Side-chain edits in a minibinder against a PemK/MazF family toxin

The target is a bacterial PemK/MazF family toxin from a type II toxin-antitoxin system.

Target sequence: MLQVRRGDIFNVNFGTRAGHEQEGLRPAIVVQSDFHCDLATLWVIPTSTRAHPDVDYHVPVTIQGQRALALIEQLTMIQRPRIKPENYLGHLTTEEMEEISDMMRIFGGLDPHYGLRF

Starting binder sequence: GKEEFLALLEELEYQVLEGGGDFETSMNTLKEAKAEAKEMHKNGEISDDDYWLMMNNLRQMLRIIRRKFFWEGELSDEDREKLEEAAEELREAA

All structures here are computed, and every effect on binding is an estimate drawn from them that no experiment has checked.

1. Q: What happens when F70N replaces an aromatic ring on the binder's helix 3 with a small amide? A: The predicted effect is negative. Binder Phe70 rests against the target's Asp111 and Pro112. With Asn70 the model cannot place the binder reliably, so there are no new contacts to explain the result. The starting design remains the parent, the design on which edits are made.

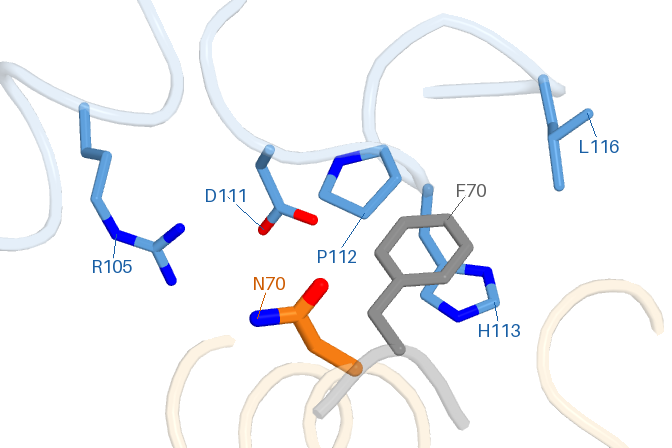
F70N, with the old side chain in gray, the new one in orange, and target residues including Asp111 and Pro112 in blue. Throughout, dashed lines are the polar contacts of just the one model drawn; the discussion ignores those that don't recur across predictions.

2. Q: How does L30R, which puts a positive charge on helix 2, fare? A: It is computed to be favorable. Leu30 has no lasting contact with the target, whereas Arg30 forms a salt bridge with target Asp56. Binder Lys34 and Lys38 also gain contacts with target Asp54, although binder Arg59 and Arg63 give up some of theirs. A long, positive side chain probably suits this acidic loop. This variant becomes the parent.

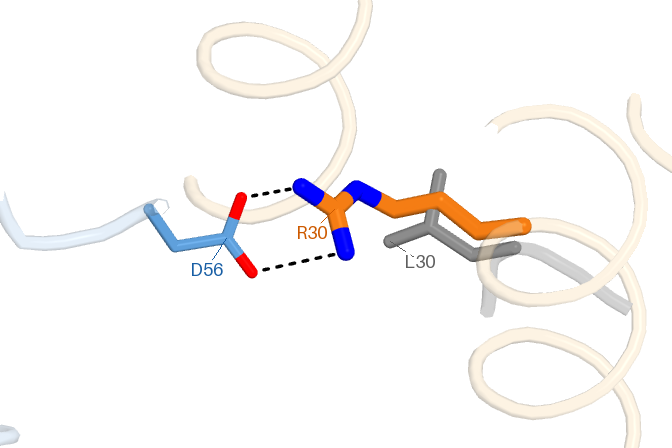
L30R beside target Asp56.

3. Q: With Arg30 in place, what does F70N do? A: It is predicted to be tolerated, with about the same outcome as the parent. Here Phe70 lies against target Asp111 and Tyr114, while Asn70 lies against target His113. One patch of loop contact may simply stand in for another. The edit is not kept.

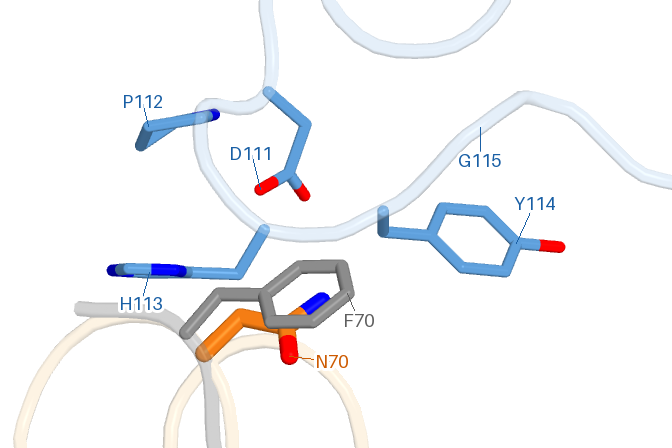
F70N with the target stretch from Asp111 to Gly115.

4. Q: What comes of L62F, a larger hydrophobic side chain on helix 3? A: The predicted effect is neutral. Leu62 touches target Asp56 and Met103, and Phe62 keeps both while extending to Ile106. Meanwhile binder Arg59 trades its packing against target Glu99 for Pro60. The added reach brings no evident net benefit, and the parent keeps Leu62.

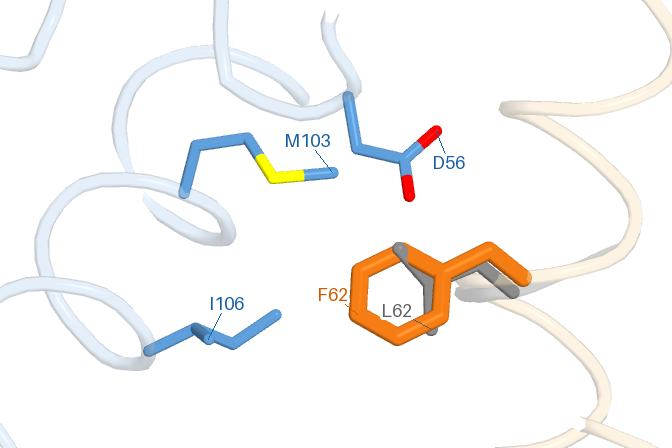
L62F among target Asp56, Met103 and Ile106.

5. Q: Suppose R66H swaps an arginine on helix 3 for a shorter, mostly neutral histidine. What follows? A: The edit is predicted to be advantageous. Both residues sit against target Ile106, but the salt bridge to target Asp111 becomes a hydrogen bond. Binder Trp71 moves from target Pro112 to Asp102 and Ile106, and binder Arg63 shifts its packing from target Met103 to Asp102. The compact ring may let these neighbors settle better, outweighing a lost hydrogen bond between binder Gln60 and target Glu99. His66 joins Arg30 in the parent.

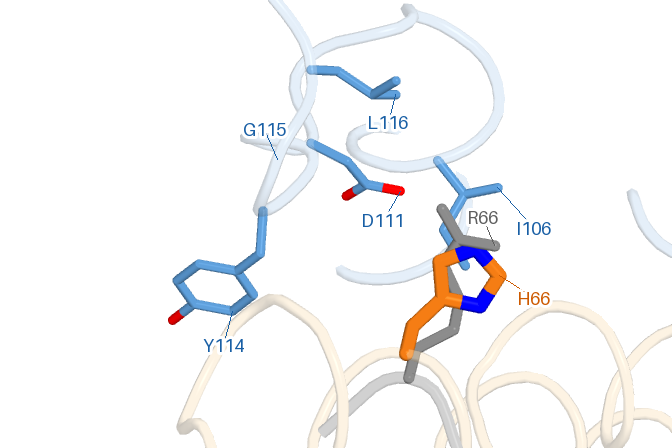
R66H with target residues including Ile106 and Asp111.

6. Q: And if R63N shortens and neutralizes another arginine on that helix? A: This variant is less likely to bind, by the model. Arg63 runs along target Glu99 and Asp102 and forms a salt bridge with the latter, whereas Asn63 only grazes that target helix. Binder Arg59 also loses its hydrogen bonds to the target backbone. Asparagine seems to lack the reach and charge this acidic surface favors, so Arg63 stays.

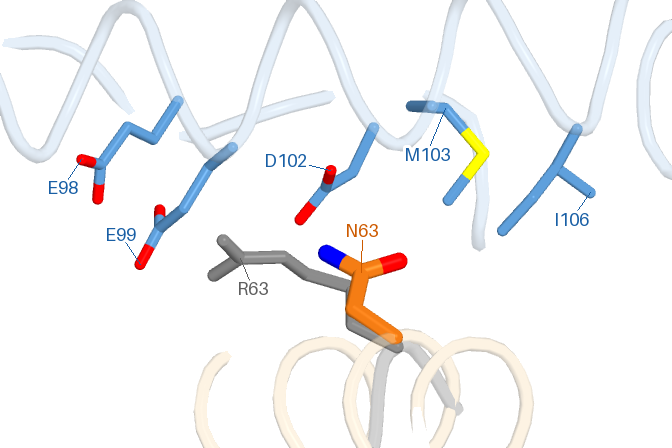
R63N facing the target helix that carries Glu99, Asp102, Met103 and Ile106.

7. Q: Where does L62Y, with its hydroxyl-bearing ring, leave the design? A: It is computed to be strongly unfavorable. Tyr62 keeps leucine's contacts with target Asp56 and Met103 and adds Ile106, as phenylalanine does, but binder Lys34 and Tyr51 lose contacts with target Asp54. Since phenylalanine is tolerated, albeit in an earlier parent, the hydroxyl is the likely culprit, perhaps because it is hard to accommodate without disturbing the acidic loop. Leu62 is retained.

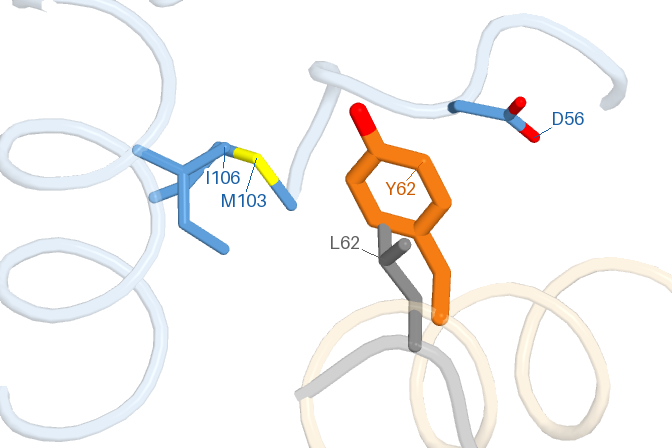
L62Y with target Asp56, Met103 and Ile106.

8. Q: What does a charge reversal on helix 3, R63E, bring? A: The predicted effect is negative. Glu63 still touches target Asp102, but in place of arginine's salt bridge it sets a negative charge near both that residue and target Glu99. Repulsion is a plausible contributor, though the result with asparagine suggests that losing arginine is costly in itself. The parent is unchanged.

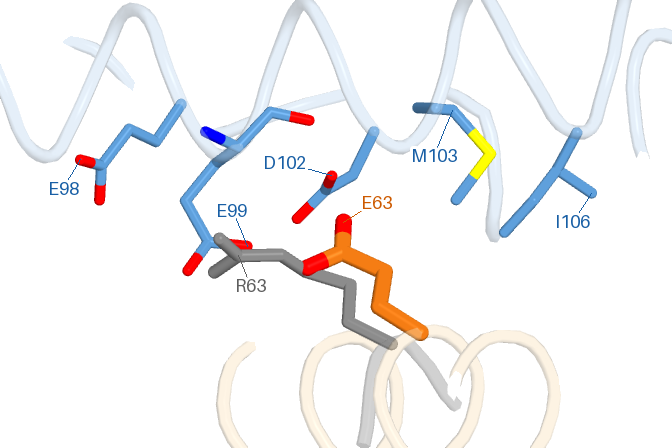
R63E opposite target residues including Glu99 and Asp102.

9. Q: How does the model treat R59M, which leaves a long but uncharged side chain on helix 3? A: It is predicted to be severely damaging. Arg59 donates hydrogen bonds to the backbone of target Pro53, Asp56 and His58 and forms a salt bridge with Glu99. Met59 nestles against target Asp56, Pro60 and Met103 but makes none of those polar links. Hydrophobic contact apparently cannot replace them, and the variant is dropped.

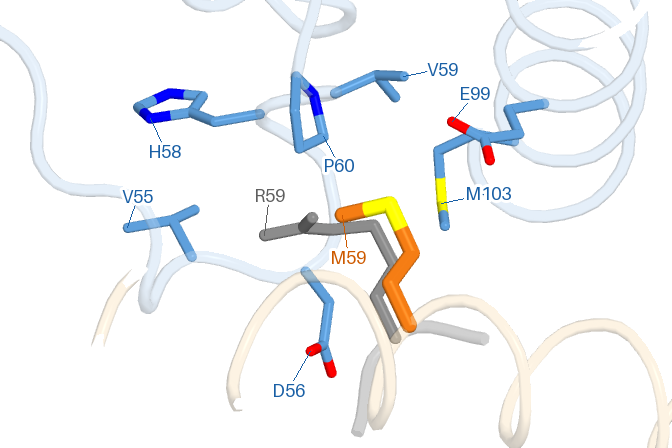
R59M with target residues including Asp56, His58, Pro60, Glu99 and Met103.

10. Q: What about a polar ring at the same position, R59H? A: By the model, this variant is far less likely to bind. Of arginine's backbone hydrogen bonds, His59 keeps only the one to target Asp56, and binder Tyr51 loses its hold on target Asp54. Histidine can donate a hydrogen bond, but it is probably too short and rigid to serve the whole group of backbone carbonyls. The parent stands.

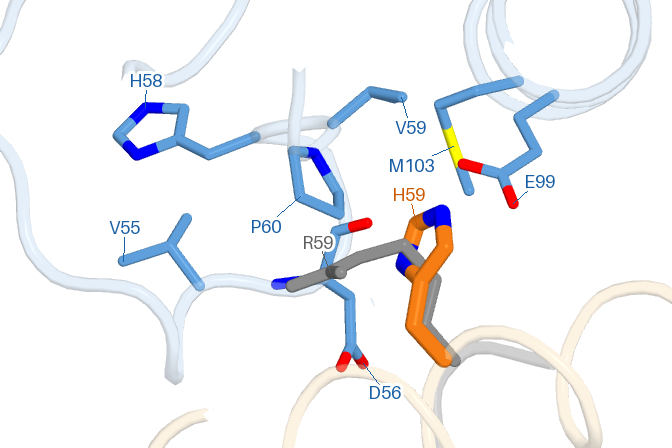
R59H near target Val55, Asp56, His58, Pro60 and Glu99.

11. Q: What is the effect of R30E, which reverses a charge on helix 2? A: The predicted effect is strongly negative. The salt bridge from Arg30 to target Asp56 gives way to like charges at close range, and binder Lys34 loses its contacts with target Asp54. With arginine ahead of both leucine and glutamate, the simplest reading is that this position favors a positive charge. Arg30 remains.

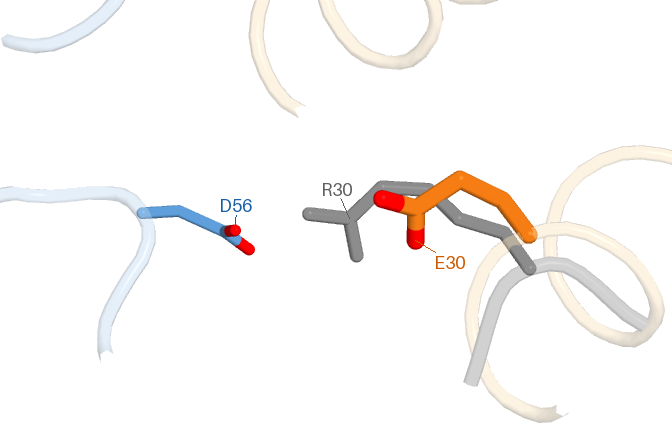
R30E next to target Asp56.

12. Q: How does D49H, removing an acidic group from helix 3, turn out? A: It is computed to be unfavorable. Asp49 forms a salt bridge with the target's Arg67, while His49 finds no consistent partner. Binder Arg59 also loses its hydrogen bonds to the backbone of target Pro53 and Asp56. The charge pair may anchor this end of the helix, and the parent keeps Asp49.

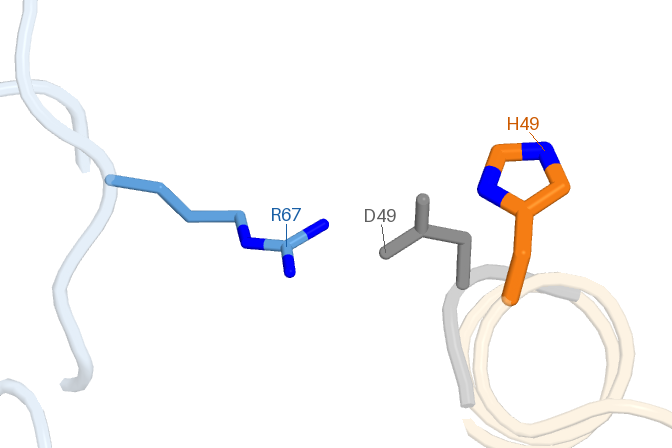
D49H alongside target Arg67.

13. Q: What if H66K puts a flexible, positive side chain at position 66? A: The edit is predicted to be highly damaging. His66 meets target Ile106 and Asp111, but Lys66 pairs with target Asp56 instead, and the binder shifts on the target. Binder Arg30 and Lys34 leave Asp56 for salt bridges with target Asp54. Lysine may be competing for a partner that is already well served. His66 stays, having outdone both long, positive side chains.

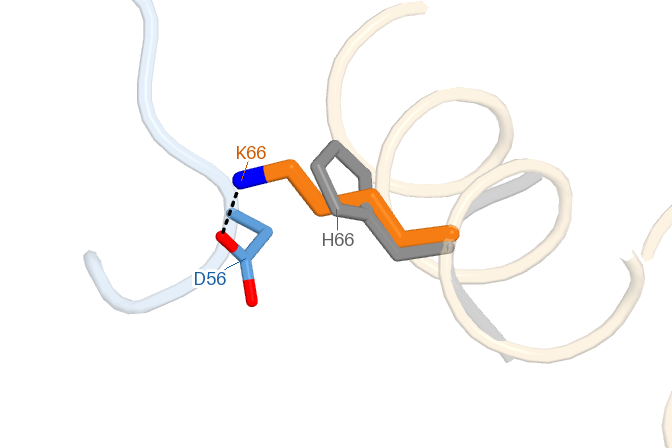
H66K near target Asp56, with the old binder superimposed on the new pose.

14. Q: What does F70N do in a parent carrying both Arg30 and His66? A: Here the predicted effect is positive. Phe70 leans on target Asp111, His113 and Tyr114, whereas Asn70 only brushes Asp111 and Pro112. Farther away, binder Lys82 on helix 4 gains a salt bridge with target Glu98. The local contacts do not explain the gain, though removing the ring may let the binder seat differently. The same edit is thus unfavorable, neutral or favorable depending on its parent. Asn70 is carried forward.

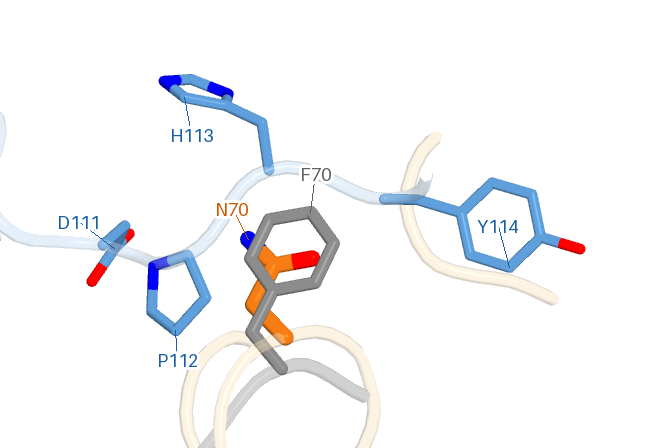
F70N with target Asp111, Pro112, His113 and Tyr114.

15. Q: What results from R59K, an exchange of one positive side chain for another? A: This variant is more likely to bind, by the model. Arg59 bonds to the backbone of target Pro53, Asp56 and His58, and Lys59 to that of Pro53, Val55 and His58. The salt bridge to target Glu99 goes, while binder Trp52 gains contact with target Ala68. Taken with methionine and histidine, this suggests that a long, charged donor reaching the backbone matters more than the salt bridge. Lys59 enters the parent.

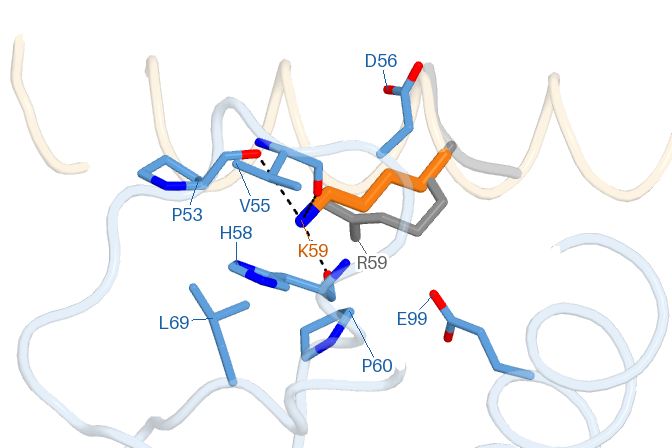
R59K with target residues including Pro53, Val55, Asp56 and His58.

16. Q: How does R63E fare alongside Lys59 and Asn70? A: It is computed to be very unfavorable. In this parent Arg63 forms salt bridges with target Glu95 and Asp102, whereas Glu63 presses a like charge against Glu99 and Asp102. Binder Gln60 and Lys82 also lose their links to target Glu95. The penalty is larger than before, possibly because more of the interface now depends on this acidic helix. Arg63 is kept.

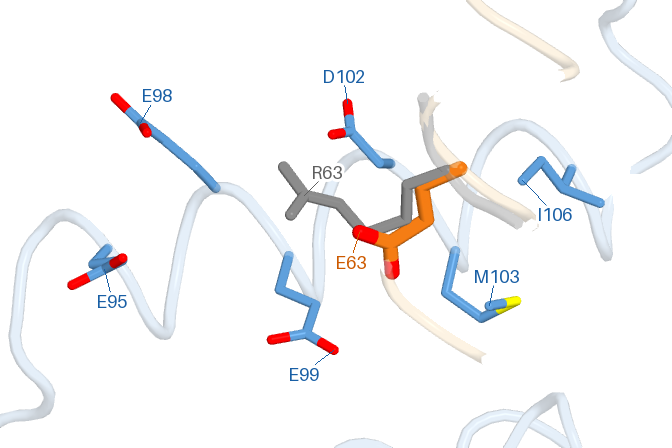
R63E facing target residues including Glu95, Glu99 and Asp102.

The best design overall carries L30R, R59K, R66H and F70N. By the model it is far more likely to bind than the starting design, and its interface is predicted with confidence.

Final binder sequence: GKEEFLALLEELEYQVLEGGGDFETSMNTRKEAKAEAKEMHKNGEISDDDYWLMMNNLKQMLRIIHRKFNWEGELSDEDREKLEEAAEELREAA

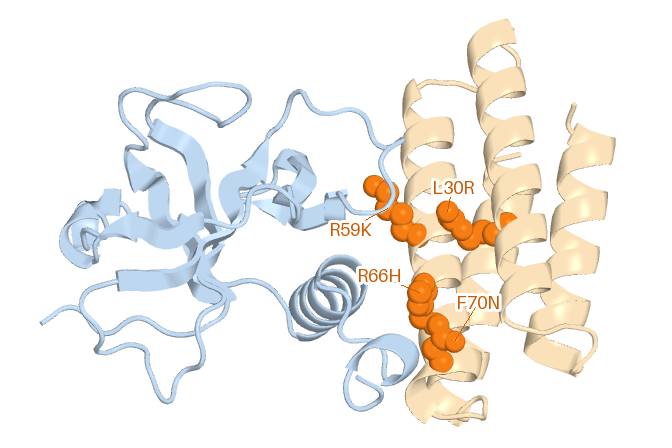
The final complex, with the target in pale blue, the binder in pale orange, and the side chains that differ from the start as orange spheres.

So what does this target want from a binder? At its acidic Asp54 and Asp56 loop, the predictions favor positive side chains at binder positions 30 and 34. They also favor a long, charged donor at 59 to meet the target backbone, with lysine ahead of arginine. Along the target's acidic helix they favor arginine at binder 63, joined in the final model by binder Gln60, Arg67 and Lys82. The target's own Arg67 calls for the opposite charge, supplied by binder Asp49. Binder Tyr51, Trp52 and Met55 cover target Pro53, and binder Trp71 lies over target Ile106 and Pro112, though no variant tests these residues.

Near target Asp111 the predictions favor compact polar side chains: histidine at binder 66 and, once that and Arg30 are present, asparagine at 70. At binder 62, leucine or phenylalanine serves. The binder residues to avoid, by the model, are glutamate at 30 or 63, asparagine at 63, methionine or histidine at 59, histidine at 49, tyrosine at 62 and lysine at 66.